Interviewer: What chemical problem does this site pose?

Designer: The target, an HTH hxlR-type domain-containing protein from Acinetobacter, presents a mostly helical surface where greasy side chains mingle with polar and charged ones. A binder must cover the former without stranding the latter. All structures and binding effects here are computed, not measured.

Interviewer: The target sequence is: MSKNYQKLEDVIGCKWSVSVLLAVATGINRPGMLEKHIDGISTKVLSERLRKLTVYGLLDKHSFAEIPPRTEYTLTLLGKKLISIIQQIHELDANSTDIH

The starting nanobody, numbered sequentially along its chain, is: QVQLQESGGGLEQPGGSLRLSCATSGVNQKDFTFGWYRQAPGKQRELVATFRITDSEDYADFVEGRFTISRDNAKNTVYLQMNGLRPEDTAVYYCHALNLLSPWPNLDFYWGQGTQVTVSS

Backbone model:
């Protein structure tokens, strides 16, 4: 099993990681905004997930030297591909109401 | 509260056209993605067309270029233009909205009441 597959499996199995990716996909790209929009996520968990997703190559971090300092995240090409797969997983579930 | 209301269904001849509308309310358009499903009697509900989060649009293979999904954000309305209708397109058509900010893996989604499309044989 490739180590890249293990990273993707780790992401898909973690609700906070997928929730962060989905929120960034909708244009919510600053840590403070993400914390407000993702119900129940703590600042510590969010910071760890953003770091992990960046290290995994699913997000790009952009730092801006302004007052106050601003950090933004965007999806990489791999991140965009993973989001499309996540949507397709949902569509399989929506096509069949009998799968448990 | 999210509400989806379909309209525009009806009876058509083979080769005819219909335009389905889905009026949306209670949604922040950028936080949701929309699609159309259909269900014929005795069959499972199946995807017809959807907006992709990171791509423009996607269609089921059976559409064969005959249908087009579109939207008018000023009117909060999603459309399905259906051309080249066939008897096998007869079904109830449902508007679908997916809340992208829902907790994974239990993403919240919503259905309209459905609009009947009947294509005579």
């Amino acid at each position: 099993m490739s180590k890249n597959y293990q990273k993707l499996e780790d992401v898909i199995g973690c609700k906070w990681s997928v929730s962060v990716l989905l929120a960034v996909a909708t244009g919510i790209n600053r840590p403070g905004m993400l914390e407000k929009h993702i119900d129940g996520i703590s600042t510590k968990v969010l910071s760890e997930r953003l770091r992990k997703l960046t290290v995994y190559g699913l997000l790009d971090k952009h730092s801006f030297a302004e007052i106050p300092p601003r950090t933004e995240y965007t999806l990489t090409l791999l991140g965009k591909k993973l989001i499309s797969i996540i949507q397709q997983i949902h569509e399989l579930d929506a096509n069949s109401t009998d799968i448990h | 509260q999210v509400q989806l209301q379909e309209s525009g269904g009806g009876l058509e001849q083979p080769g005819g056209s219909l335009r389905l509308s889905c009026a949306t309310s209670g949604v922040n358009q950028k936080d949701f993605t929309f699609g159309w499903y259909r269900q014929a009697p005795g069959k499972q509900r199946e995807l017809v067309a959807t907006f992709r989060i990171t791509d423009s649009e996607d269609y089921a293979d059976f559409v064969e270029g005959r249908f087009t999904i579109s939207r008018d954000n000023a009117k909060n309305t999603v459309y399905l233009q259906m051309n080249g209708l066939r008897p096998e397109d007869t079904a109830v058509y449902y508007c679908h909205a997916l809340n992208l900010l829902s907790p994974w893996p239990n993403l919240d989604f919503y259905w309209g009441q459905g609009t009947q499309v009947t294509v005579s044989s």

What does F51L/H96T do to the nanobody?

Designer: It brings a large predicted loss. In CDR2, F51's backbone hydrogen-bonds to target Q87, while in CDR3, H96 bonds to target H90. The variant has no reliable placement, and neither edit can be singled out.

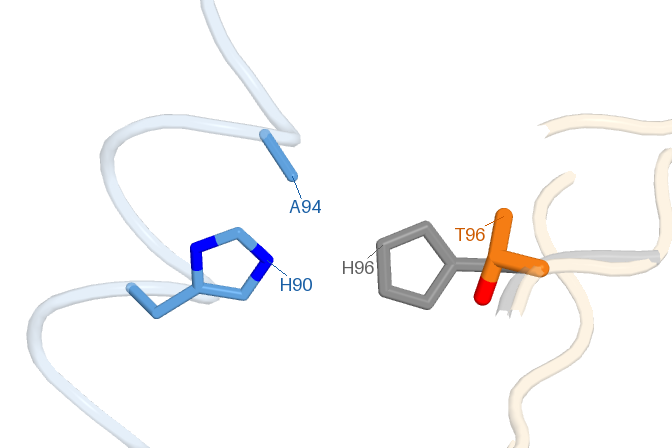
H96T laid onto the earlier pose near target H90 and A94, with the old side chain gray, the new orange and the target blue. In every panel, a dashed line is a polar contact in that particular model; the text goes by what most predictions agree on, which may be fewer bonds.

Interviewer: And D31L, in CDR1?

Designer: That is predicted to be helpful. Aspartate only grazes target T26, whereas leucine rests against it, probably suiting its methyl group better. Binder W104 also gains a backbone hydrogen bond to target S19. This becomes the running best.

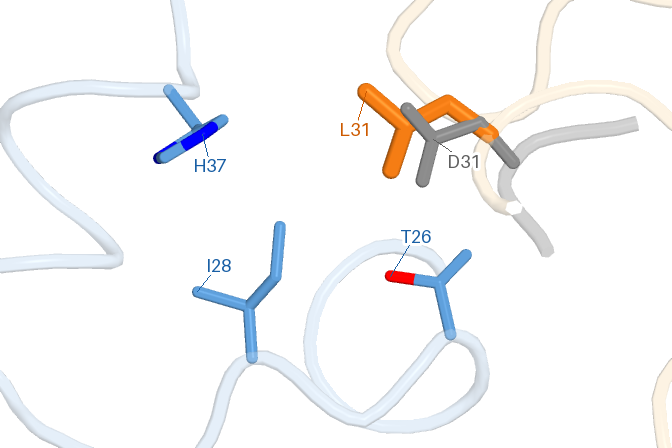
D31L with target T26, I28 and H37.

Interviewer: What about T50Y/H96N/W104T?

Designer: The predicted effect is strongly negative, with no dependable pose. W104 in CDR3 lies against target I12, V18, I86 and I89, a greasy patch threonine could hardly cover. But T50 and H96 change too, so blame remains shared.

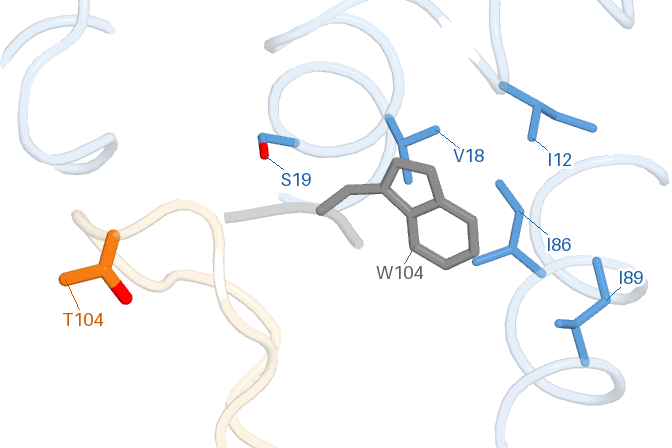
W104T laid onto the earlier pose, with target I12, V18, S19, I86 and I89.

Interviewer: How does F51H/S102Y fare?

Designer: It is predicted to be very harmful, leaving the placement uncertain. F51 contacts target Q87 through its backbone, and CDR3's S102 just brushes target S19, so the contacts don't explain it.

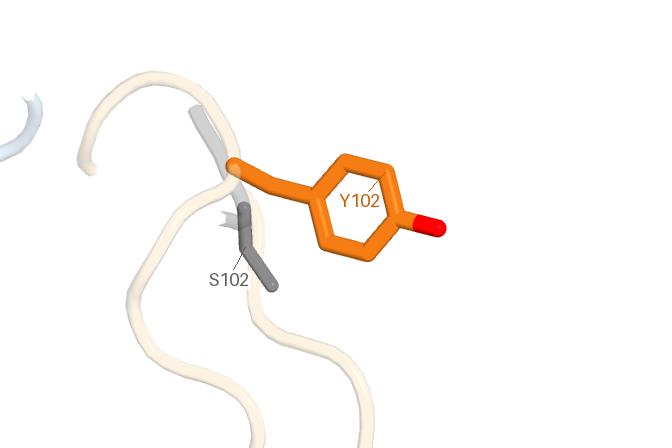
S102Y, with no target residue close enough to draw.

Interviewer: And T50R alone?

Designer: A large predicted loss, with no trustworthy pose. This CDR2 threonine sits at the edge of contact with target Q87 and E91. Arginine could pair with glutamate in principle, but there may be no room for it.

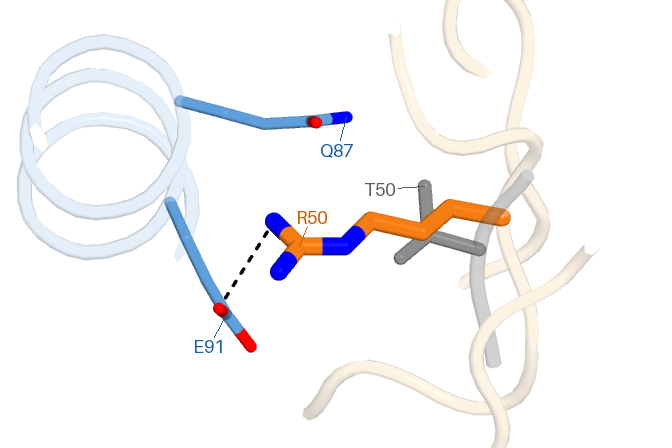
T50R with target Q87 and E91.

Interviewer: What happens with L98D?

Designer: The predicted effect is sharply negative, and the complex cannot be modelled reliably. In CDR3, L98 leans on target H90. Aspartate probably sacrifices that nonpolar cover and puts a negative charge against an already acidic helix.

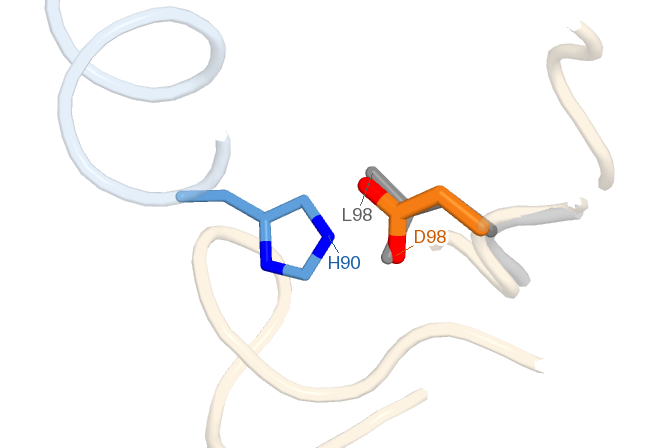
L98D laid onto the earlier pose, with target H90.

Interviewer: And I53V/F109H?

Designer: A predicted gain. In CDR2, valine keeps the backbone bond to target Q87 and touches target A25 instead of I83. In CDR3, H109 leaves phenylalanine's partner, target H90, to hydrogen-bond with D93 and touch A94. Either edit could be responsible, and both enter the running best.

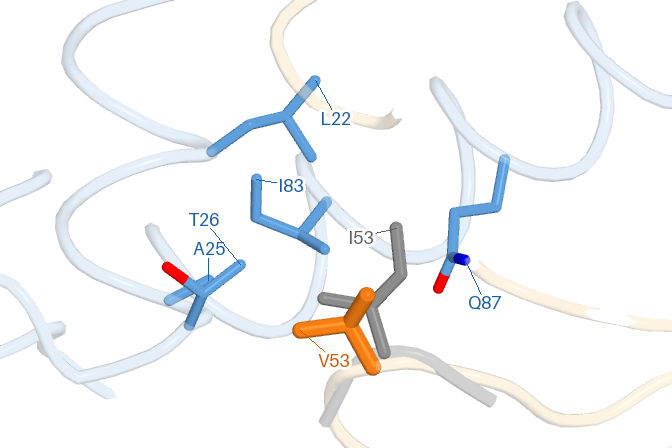
I53V with target L22, A25, T26, I83 and Q87.

Interviewer: What does R52L do?

Designer: It is predicted to be harmful. Leucine keeps this CDR2 position against target Q87 but gives up the salt bridge to E91. Binder T54 also loses its hold on target K80 and I83, which may contribute.

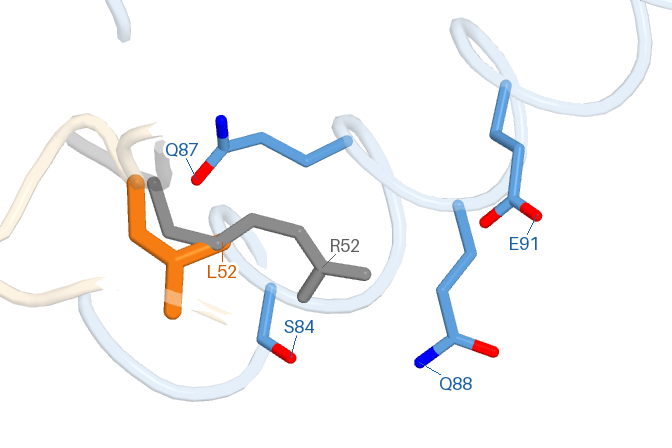
R52L with target S84, Q87, Q88 and E91.

Interviewer: How about T54D/L98N?

Designer: The predicted loss is large. D54 has no steady contact where threonine meets target K80 and I83. N98 stays against target H90 and adds a hydrogen bond. Both edits remove nonpolar surface, a plausible cost, though their shares are unknown.

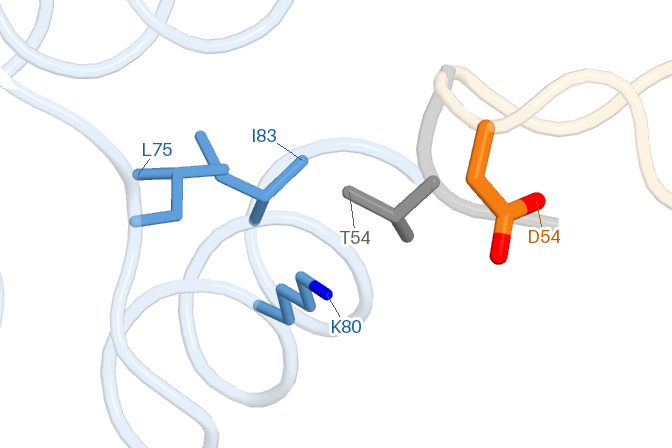
T54D with target L75, K80 and I83.

Interviewer: And D55T?

Designer: It is predicted to be harmless, though no improvement, so it is not kept. This CDR2 aspartate only skims target S84 and threonine has no lasting contact, suggesting little is at stake.

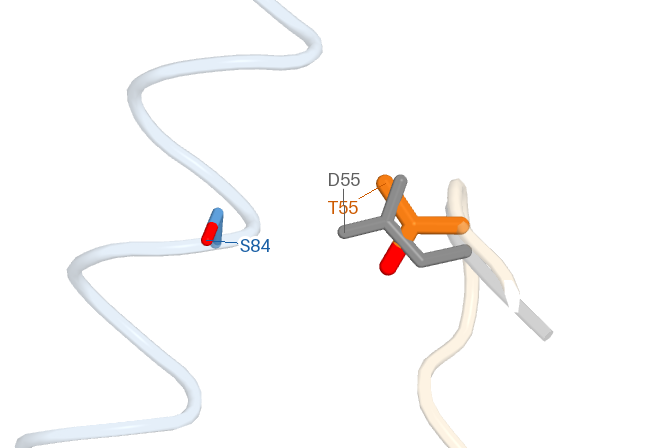
D55T with target S84.

Interviewer: What of L101N?

Designer: Its predicted effect is strongly negative. This CDR3 leucine spans target A23 and H37, while asparagine retains only H37. A polar amide is presumably a poor partner for alanine's methyl group.

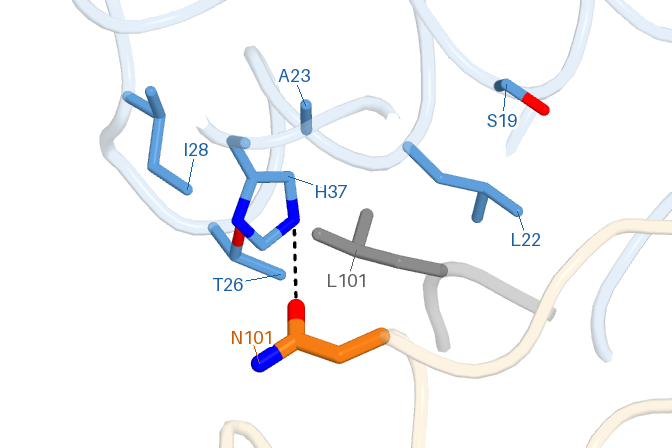
L101N with target S19, L22, A23, T26, I28 and H37.

Interviewer: And T54L?

Designer: That is predicted to be helpful. Leucine keeps target K80 and trades I83 for A25 and L75, apparently reaching nonpolar surface that threonine cannot. It joins the running best.

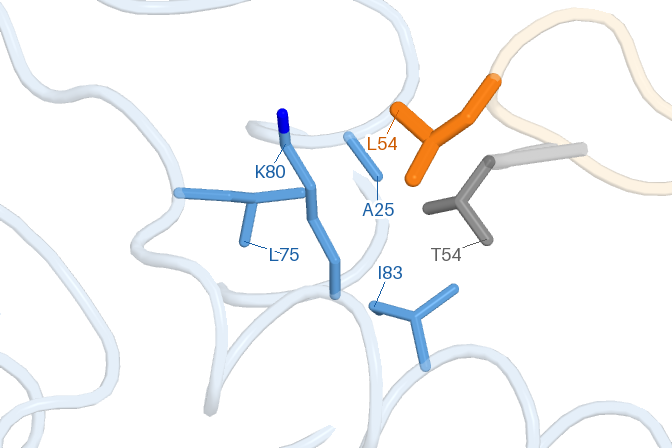
T54L with target A25, L75, K80 and I83.

Interviewer: What follows from L31G/L54V/L101A?

Designer: A large predicted loss. G31 drops target T26, V54 retreats from target A25 and L75 to I83, and A101 loses target A23. Every side chain shrinks, so reduced nonpolar contact is a likely cause, though no single edit is isolated.

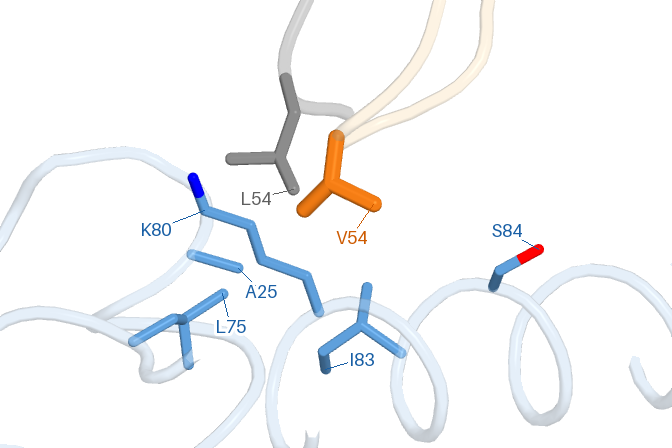
L54V with target A25, L75, K80, I83 and S84.

Interviewer: What about L101N with L54 present?

Designer: It is again predicted to be very harmful. Asparagine now hydrogen-bonds to the backbone of target H37, but that seems not to repay losing leucine's snug contact with A23 and H37.

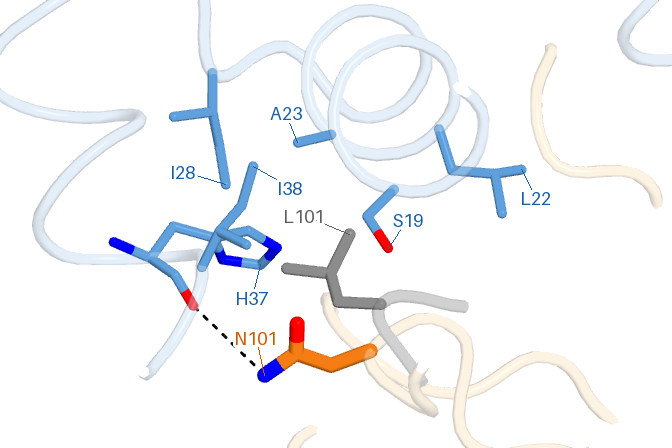
L101N with target S19, L22, A23, I28, H37 and I38.

Interviewer: And R52L on this background?

Designer: Here it is predicted to be harmless, without a gain, so arginine stays. The salt bridge to target E91 disappears again, as does a hydrogen bond to Q87's backbone, yet position 54 keeps its contacts. Perhaps L54 anchors the loop well enough to make the bridge dispensable.

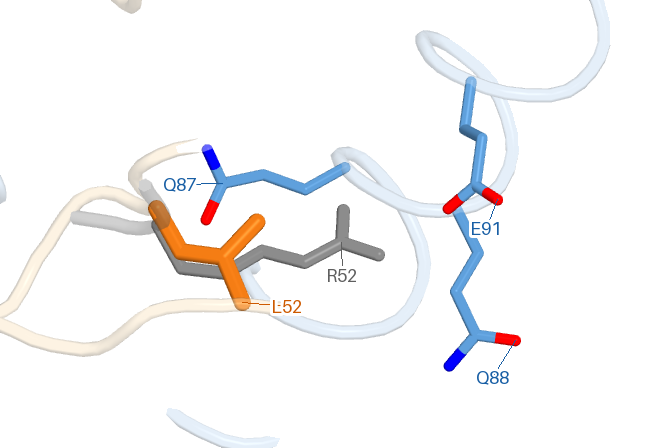
R52L with target Q87, Q88 and E91.

Interviewer: How does E57I/D58N/S102K do?

Designer: The predicted effect is positive, making it the running best. In CDR2, D58 sits near the like-charged target E91, whereas N58 hydrogen-bonds to it, as T50 now does too. Position 57 has no steady contact either way, and K102 keeps serine's backbone bond to target S19. Relieved repulsion is plausible, but the edits are not separated.

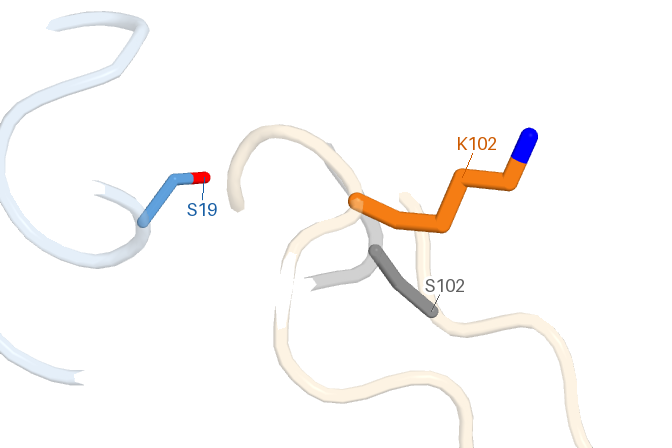
S102K with target S19.

Interviewer: Which design is best overall?

Designer: That one, carrying D31L/I53V/T54L/E57I/D58N/S102K/F109H. It shows a large predicted gain over the start, with a confidently modelled interface.

Its sequence is: QVQLQESGGGLEQPGGSLRLSCATSGVNQKLFTFGWYRQAPGKQRELVATFRVLDSINYADFVEGRFTISRDNAKNTVYLQMNGLRPEDTAVYYCHALNLLKPWPNLDHYWGQGTQVTVSS

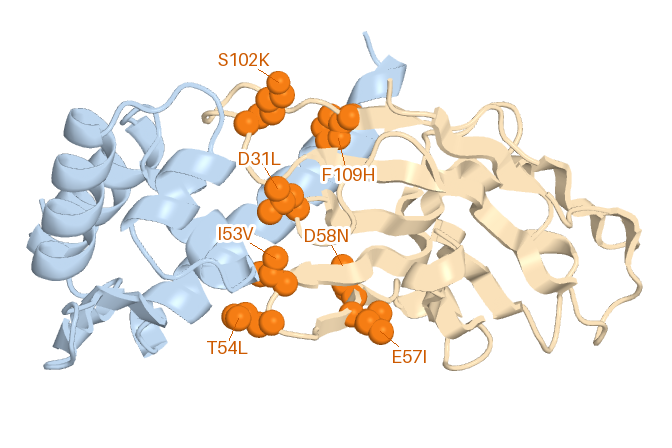
The final complex, with the target pale blue, the binder pale orange and side chains that differ from the start as orange spheres.

Interviewer: So what does this target want?

Designer: The predictions favor substantial nonpolar side chains: binder L54 against target A25, L75 and K80, L101 against target L22, A23 and H37, L98 on target H90, and L31 near target T26 and H37. Binder W104 covers the target's I12, V18, I86 and I89 patch, though it is never edited alone.

Along the acidic helix, they favor polar partners: binder T50, N58 and R52 for target E91, and H109 for target D93. These bonds are not individually shown to be needed, and R52 looks replaceable once L54 is present.

They disfavor arginine at binder position 50, aspartate at 98 and asparagine at 101. More tentatively, they argue against replacing F51 or H96, shrinking the leucines, or leaving an acid beside target E91.